# Reading a nanobody interface against a RelE family toxin, edit by edit

The target is a RelE family toxin from a type II toxin-antitoxin system of Streptomyces.

Target sequence: MASTPRFTTTAQSALHALSPDVLQRYWTEIQSIAADPYGKGRPLRGIEDPYDRVLSFGDGWIRYSVRPLEEPEVLITDLDWYTL

Starting nanobody, with both chains numbered sequentially: QVQLVESGGGSVQAGGSLRLSCAASGTTSSIKTYGWFRQAPGKEREGVAALKAAVDVPYYADSVKGRFTVSLDNAKNTVYLQMNSLKPEDTALYYCAATTTRGGGILKPEKYSYWGQGTQVTVSA

This is the structural model for those sequences.
């Protein structure tokens, strides 16, 4: 289990642009990353760093990095969403 | 200032495969999403597949899930659409598209600012 996730300025701006319903969905997904930072998501394709990761879910995605410490540190670096 | 050029269209029998390519040039680092669209005669242009460029996350229309695969080669700035198990109803003019904006309808053509010329795909029974 990781410490409380931190957010880059880019991720904070993207998060603040979300509607309340979408934001609630994102908080749930962010909590799932913090609960299992190495088992959730996947490493970003084309990058050798296994700690630069993405969690994709239906209408969106979250990019994050994990510092592999005794208590892992999660930094949310970007996110985006869409409608069909 | 993004230019998109499609290639790889052609004629194939039902059950066959084709791979479409879309070469992107210009300010490609600004692209958030690539999309593949198609338009059959007498029909509205419809979204087929999309790819979130920065994170390589694909999305597909239900009609093509499991048969089509979208991918990106960053070194070549080229987006691919691998089309397998083709059916006559896949016959259409296929377009590559790109947008530089976040959010919105990922398979909605009105969200895309840059378009290629189209490449014809014909699937015979």
């Amino acid at each position: 289990m990781a410490s409380t996730p931190r957010f880059t300025t880019t991720a904070q701006s993207a998060l603040h642009a979300l509607s309340p319903d979408v934001l609630q969905r994102y908080w749930t997904e962010i909590q799932s990353i913090a609960a299992d930072p190495y088992g959730k998501g996947r490493p970003l394709r084309g990058i050798e760093d296994p700690y630069d990761r993405v969690l994709s879910f239906g209408d969106g995605w979250i990019r994050y990095s994990v510092r592999p410490l005794e208590e892992p540190e999660v930094l949310i670096t970007d996110l985006d969403w869409y409608t069909l | 200032q993004v230019q998109l050029v499609e290639s790889g269209g052609g004629s194939v029998q039902a059950g066959g495969s084709l791979r479409l390519s879309c070469a992107a040039s210009g300010t490609t680092s600004s692209i958030k999403t690539y999309g593949w669209f198609r338009q059959a005669p007498g029909k509205e242009r419809e979204g087929v597949a999309a790819l979130k460029a920065a994170v390589d996350v694909p999305y597909y229309a239900d009609s093509v899930k499991g048969r089509f695969t979208v991918s990106l080669d960053n070194a070549k700035n080229t987006v691919y659409l691998q089309m397998n198990s083709l059916k006559p109803e896949d016959t259409a003019l296929y377009y590559c598209a790109a947008t530089t904006t976040r959010g919105g309808g990922i398979l909605k053509p009105e969200k895309y600012s840059y378009w290629g010329q189209g490449t014809q795909v014909t699937v015979s029974a």

Every structure and every binding effect described here is computed by a model, not measured in a laboratory.

## Trial 1: Ser113Ala

Ser113 lies late in the binder's CDR3 and has no steady contact with the target. The edit to alanine removes a small polar hydroxyl and leaves a small nonpolar side chain.

The calculation is neutral on this edit, and the starting design stays as the baseline. Ala113 makes no steady target contact either. A small change away from the interface would be expected to matter little.

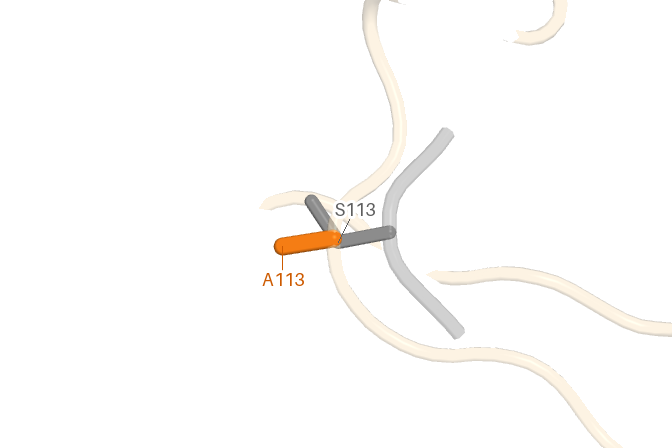
Close-up of Ser113Ala, with the old side chain gray and the new one orange; target residues are shown in blue, but none is close enough to be drawn here. Dashes in these pictures mark polar contacts in a single prediction; the discussion ignores those that don't recur across predictions.

## Trial 2: Ile106Leu/Tyr112Phe

Both edits are in CDR3. The binder's Ile106 packs against the target's Tyr82 and pairs backbone to backbone with Thr83. Tyr112 has no steady target contact, and its edit to phenylalanine removes a hydroxyl.

This pair is favored by the calculation and becomes the baseline. Leu106 keeps both of the old contacts and also reaches the target's Leu84, while Phe112 still touches nothing steadily. Elsewhere, the binder's Lys52 gives up its salt bridge with Asp80 and hydrogen-bonds to the backbone of Gly58. The extra nonpolar contact at Leu84 may help, but the trial cannot divide the gain between the two edits.

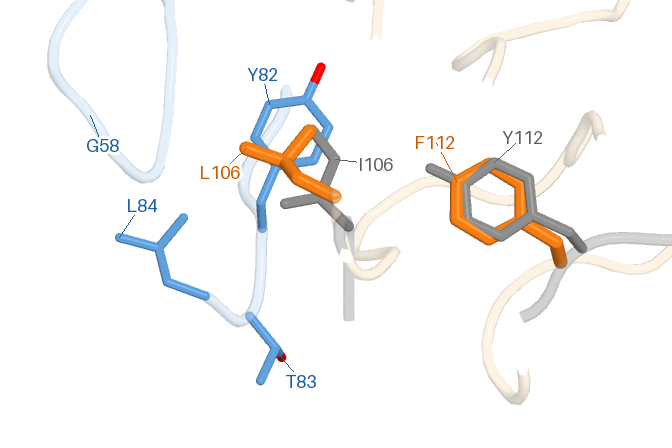
Ile106Leu/Tyr112Phe, drawn with the target's Gly58, Tyr82, Thr83 and Leu84.

## Trial 3: Tyr59Arg/Arg102Val/Lys108Ala

Tyr59, in the binder's CDR2, packs against the target's Leu84. Arg102, in CDR3, forms a salt bridge with Asp78, hydrogen-bonds to the backbone of Leu79, and lies against Ala14, Asp80 and Trp81. Lys108, also in CDR3, packs on Thr83.

The triple edit is strongly disfavored by the calculation, so the baseline stands. The model does not settle on a reliable placement, and no new contacts can be read. One likely contributor is the loss of positive charge opposite Asp78, since valine cannot form a salt bridge, though the three edits are not separated.

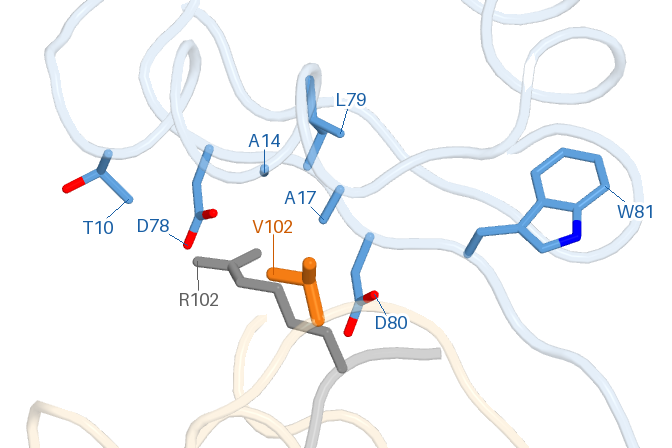
Arg102Val, drawn with target residues including Ala14, Asp78, Leu79, Asp80 and Trp81.

## Trial 4: Val55Thr/Arg102Phe

Val55, in CDR2, packs on the target's Leu44, Val54 and Trp61, and its backbone hydrogen-bonds to Arg42. Arg102 has the same contacts as in the previous trial. Here it becomes a large aromatic residue, while Val55 becomes a more polar one of similar size.

Again the calculation strongly disfavors the change, and the baseline is kept. The binder's placement is once more too uncertain to interpret. Phenylalanine offers bulk but no charge for Asp78, which may be part of the problem; the share due to Val55Thr is unknown.

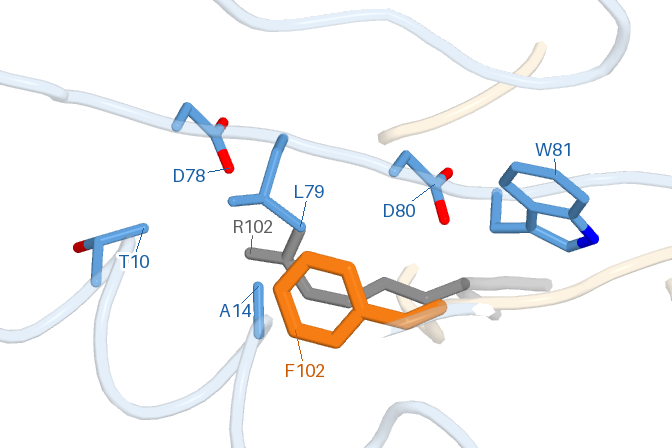
Arg102Phe, drawn with target residues including Ala14, Asp78, Leu79, Asp80 and Trp81.

## Trial 5: Lys32Arg/Val55Thr/Leu106Met

Lys32, in the binder's CDR1, only grazes the target's Asp80. Val55 has the contacts just described, and Leu106 packs on Tyr82 and Leu84 while pairing through its backbone with Thr83.

The combination is disfavored by the calculation, and the baseline does not change. Arg32 does gain salt bridges with Asp78 and Asp80. Thr55, however, keeps only Leu44 and Trp61, and Met106 keeps only Tyr82. The new charge pairs apparently do not make up for the contacts lost in CDR2 and CDR3, although no single edit can be blamed.

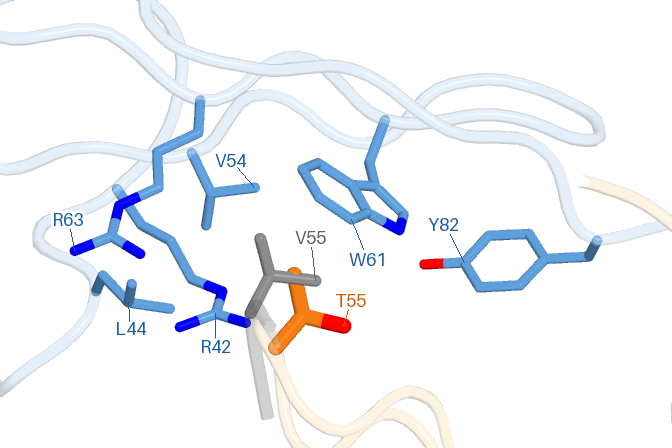
Val55Thr, drawn with the target's Arg42, Leu44, Val54, Trp61, Arg63 and Tyr82.

## Trial 6: Ser29Phe/Lys52Phe/Asp56Gly

Ser29, in CDR1, has no steady target contact. Lys52, in CDR2, packs on the target's Trp61 and Tyr82 and hydrogen-bonds to the backbone of Gly58. Asp56, also in CDR2, lies loosely near Arg42 and Arg45.

This set is favored by the calculation, and all three edits are carried into the new baseline. Phe52 packs on Trp61, Asp80 and Tyr82, while Phe29 and Gly56 make no steady contact. The binder also shifts on the target, bringing Val57 onto Trp61 and Tyr82. An aromatic side chain suits aromatic neighbors, so Phe52 plausibly contributes, but the trial does not isolate it.

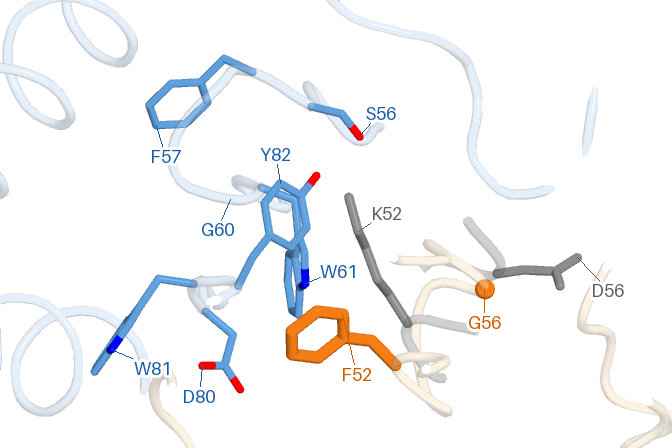
Lys52Phe/Asp56Gly, drawn with target residues including Ser56, Trp61, Asp80 and Tyr82.

## Trial 7: Tyr59Ser/Gly103Trp

In the shifted baseline, the binder's Tyr59 packs on the target's Tyr82 and Thr83. Gly103, in CDR3, hydrogen-bonds through its backbone to Asp80. One edit shrinks a large aromatic side chain, and the other puts the largest side chain where there was none.

The pair is strongly disfavored by the calculation, leaving the baseline in place. Ser59 still touches Tyr82 but loses Thr83. Trp103 merely brushes Asp80, Trp81 and Tyr82, without the backbone hydrogen bond, and neighboring Arg102 loses its packing on Ala14 and Trp81. Bulk at 103 may disturb this stretch, though the loss at 59 may also count.

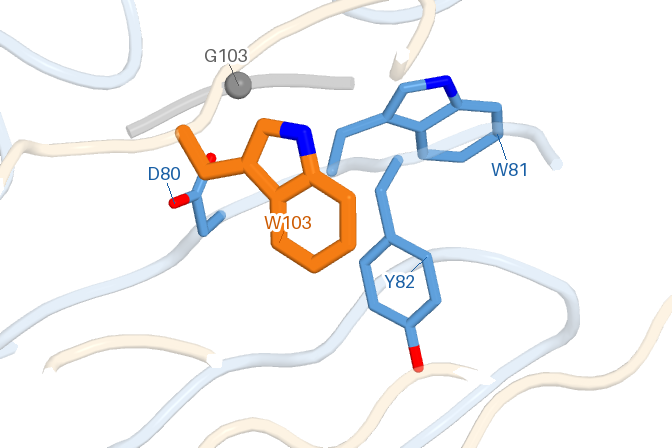
Gly103Trp, drawn with the target's Asp80, Trp81 and Tyr82.

## Trial 8: Arg102His

This edit tests position 102 alone. In the baseline, the binder's Arg102 forms a salt bridge with the target's Asp78, hydrogen-bonds to the backbone of Leu79, and packs on Ala14 and Trp81.

Histidine here is strongly disfavored by the calculation, and the baseline remains. His102 packs on Asp80, but the salt bridge and the hydrogen bond are both gone. Histidine is shorter than arginine and only weakly basic, which probably makes it a poor substitute beside an acidic residue.

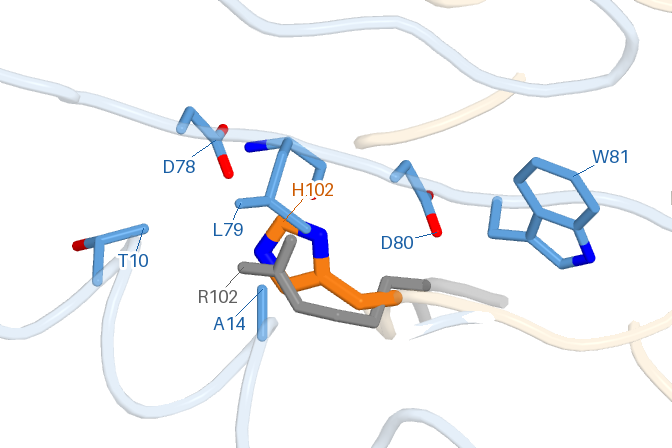
Arg102His, drawn with target residues including Ala14, Asp78, Leu79, Asp80 and Trp81.

## Trial 9: Phe52Tyr

The binder's Phe52 packs on the target's Trp61, Asp80 and Tyr82. Tyrosine keeps the aromatic ring and adds a hydroxyl.

Small as it looks, the edit is strongly disfavored by the calculation, so Phe52 stays in the baseline. Tyr52 holds on to Trp61 and Asp80 but loses Tyr82, and the binder's Val57 drops its packing on Trp61 and Tyr82. The added polarity may fit badly in this largely aromatic spot, yet the contacts do not fully account for so large an effect.

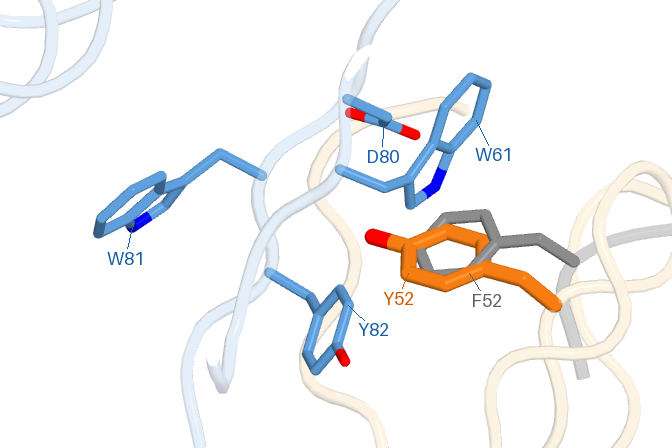
Phe52Tyr, drawn with the target's Trp61, Asp80, Trp81 and Tyr82.

## Trial 10: Phe52Lys

The same position now returns to the lysine of the starting design, this time with the other baseline edits in place. Phe52 still contacts the target's Trp61, Asp80 and Tyr82.

Lysine is disfavored by the calculation, and the baseline keeps phenylalanine. Lys52 hydrogen-bonds to the backbone of Gly58 but packs only on Tyr82, and the binder's Val57 and Tyr59 lose packing as well. A flexible charged chain probably covers the target's aromatic residues less well than a ring does.

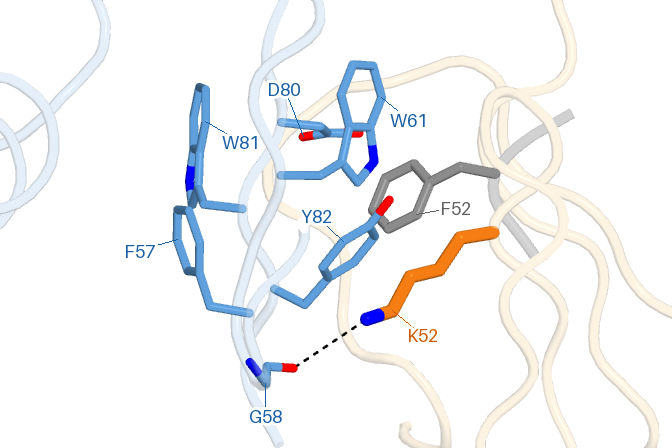
Phe52Lys, drawn with target residues including Gly58, Trp61, Asp80 and Tyr82.

## Trial 11: Tyr59Arg/Arg102Lys/Gly103Asp

The binder's Tyr59 packs on the target's Tyr82 and Thr83. Arg102 holds Asp78 and the backbone of Leu79, and Gly103 hydrogen-bonds through its backbone to Asp80. The edits bring in two basic residues and one acidic one.

Together they are strongly disfavored by the calculation, and the baseline is unchanged. Arg59 finds hydrogen bonds to Ser56 and to the backbones of Gly58 and Gly60. Lys102 preserves the salt bridge with Asp78 but not the hydrogen bond to Leu79, and Asp103 has no steady contact. An acidic side chain at 103, close to the target's Asp80, is a plausible source of repulsion, but the effects remain mixed.

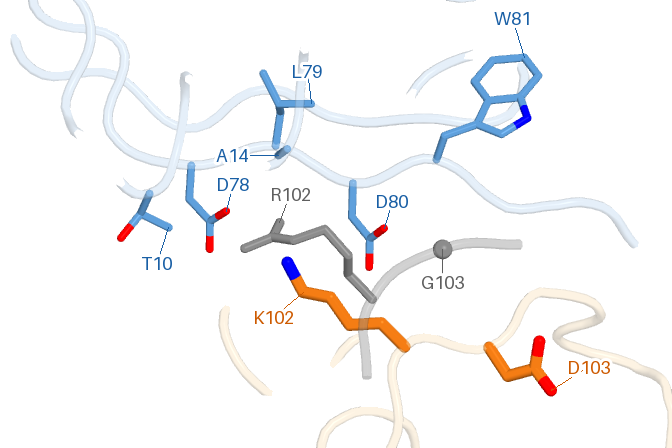
Arg102Lys/Gly103Asp, drawn with target residues including Asp78, Leu79, Asp80 and Trp81.

## Trial 12: Ala54Glu

Ala54, in the binder's CDR2, sits lightly against the target's Leu44 and Arg63. Glutamate is longer and carries a negative charge.

The edit is favored by the calculation, and Glu54 joins the baseline. It forms a salt bridge with Arg63, a natural match of opposite charges that likely explains the gain. There is a possible cost, because the target's Asp78, also negative, is close by.

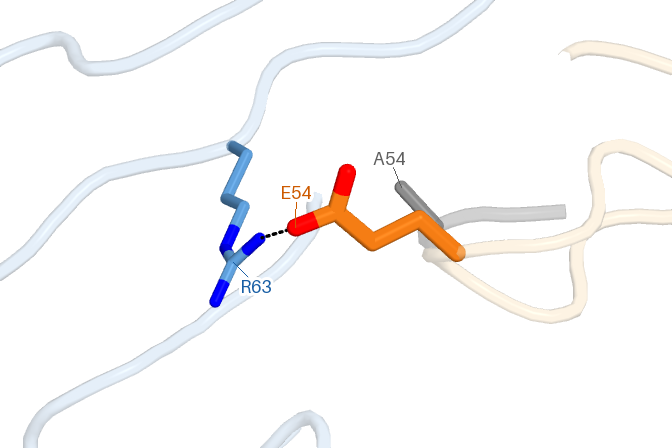
Ala54Glu, drawn with the target's Arg63.

## Trial 13: Leu106Ile

The binder's Leu106 now packs on the target's Tyr82 and pairs with its backbone. The edit restores the isoleucine of the starting design.

Isoleucine is favored by the calculation here and enters the baseline. Ile106 makes the same two contacts with Tyr82. Nearby, Gly103 gains a backbone hydrogen bond to Trp81, while Gly104 and Gly105 each lose one. These exchanges do not clearly explain the preference.

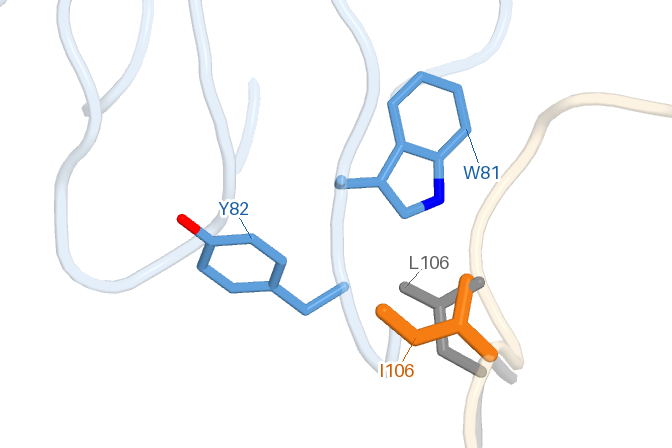
Leu106Ile, drawn with the target's Trp81 and Tyr82.

## Trial 14: Gly104Phe

Gly104, in the binder's CDR3, passes close to the target's Asp80, Trp81 and Tyr82 without firm contact. Phenylalanine adds a large aromatic side chain.

The calculation strongly disfavors it, and the baseline keeps glycine. Phe104 does pack on Trp81, so a new aromatic contact is not enough by itself. The likely difficulty is size, with little room for a bulky group where the loop runs near the target.

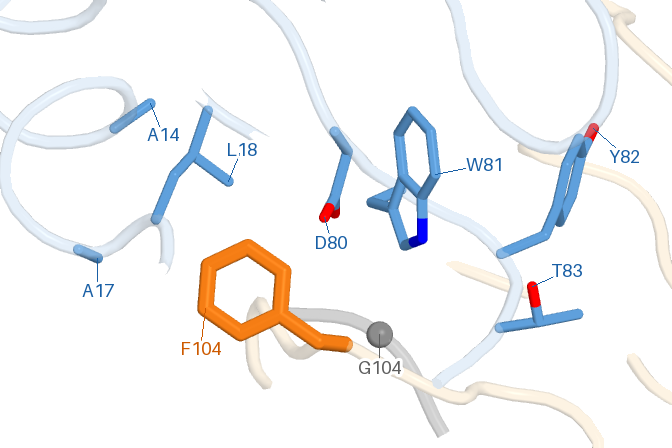
Gly104Phe, drawn with target residues including Asp80, Trp81, Tyr82 and Thr83.

## Trial 15: Val57Thr/Gly104Asn

The binder's Val57, in CDR2, packs on the target's Ser56, Trp61 and Tyr82. Gly104 is as before, and asparagine there is smaller than phenylalanine but polar.

This pair, too, is strongly disfavored by the calculation, and the baseline holds. Thr57 only skims Arg42 and Ser56. Asn104 gains backbone pairing with Thr83, but Gly103 and Gly105 lose backbone hydrogen bonds. Swapping a nonpolar side chain for a more polar one beside Trp61 and Tyr82 may weaken the packing; how much each edit matters is unresolved.

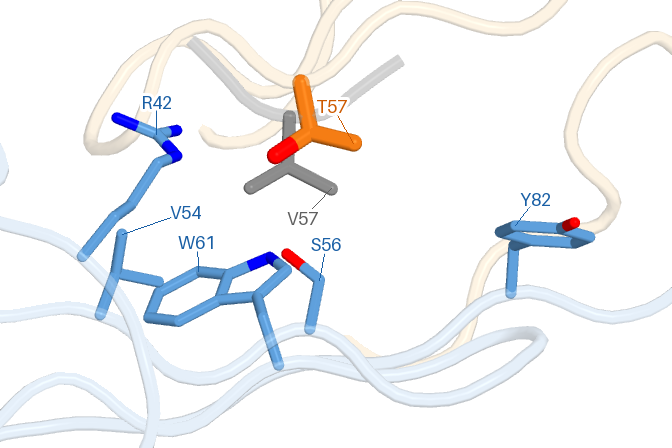
Val57Thr, drawn with the target's Arg42, Val54, Ser56, Trp61 and Tyr82.

## Trial 16: Arg102Leu/Leu107Trp

The binder's Arg102 forms its salt bridge with the target's Asp78 and hydrogen-bonds to the backbone of Leu79. Leu107, in CDR3, has no steady target contact.

The two edits are strongly disfavored by the calculation, and the baseline is retained. Leu102 packs on Asp80, and Trp107 finds Leu84, but neither replaces the lost charge pair. That loss is a likely contributor, although Leu107Trp is not tested alone.

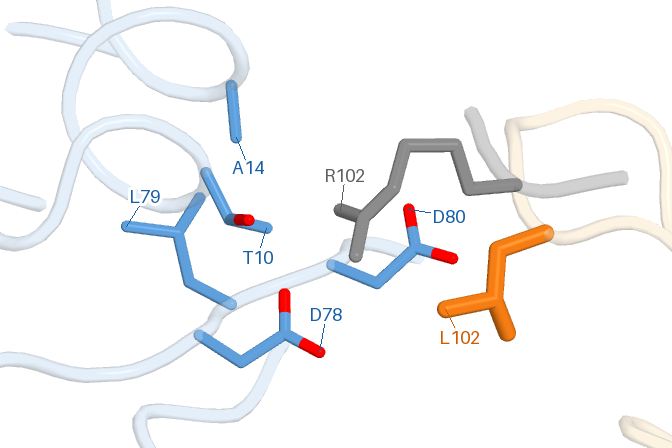
Arg102Leu, drawn with the target's Thr10, Ala14, Asp78, Leu79 and Asp80.

## The overall best design

The best design is the baseline set at Trial 13. It differs from the start by Ser29Phe, Lys52Phe, Ala54Glu, Asp56Gly and Tyr112Phe, with Ile106 back in place. It is strongly favored over the start by the calculation.

Best nanobody: QVQLVESGGGSVQAGGSLRLSCAASGTTFSIKTYGWFRQAPGKEREGVAALFAEVGVPYYADSVKGRFTVSLDNAKNTVYLQMNSLKPEDTALYYCAATTTRGGGILKPEKFSYWGQGTQVTVSA

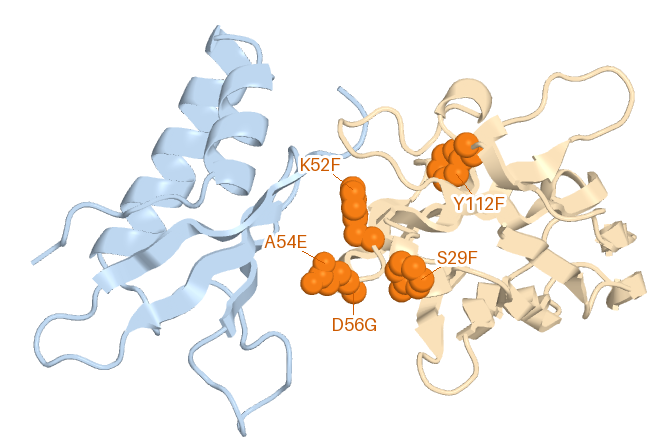
The whole final complex, with the target pale blue, the binder pale orange, and the side chains that differ from the start as orange spheres.

## What this target wants from a binder

The predictions favor a basic anchor at binder position 102, facing the target's Asp78 and Leu79. Arginine is the best residue seen there: histidine alone is strongly disfavored, and so is every combination that replaces it, including one in which lysine keeps the salt bridge.

At position 52, they favor a nonpolar aromatic side chain against Trp61, Asp80 and Tyr82. Phenylalanine is preferred to both tyrosine and lysine. At position 54, a negative charge suits the target's Arg63.

Positions 55 and 57 appear to want nonpolar side chains, and 59 a tyrosine, but the edits there were never tested alone. Position 106 suits a nonpolar residue against Tyr82, with isoleucine favored over leucine in the later baseline.

Glycine looks best at 104, where phenylalanine alone is strongly disfavored, and probably at 103, where the evidence is mixed with other edits. The main things to avoid are losing the charge at 102, adding polarity at 52, and putting bulk into the glycine stretch. A new contact is not a gain in itself: several disfavored edits make one while losing others.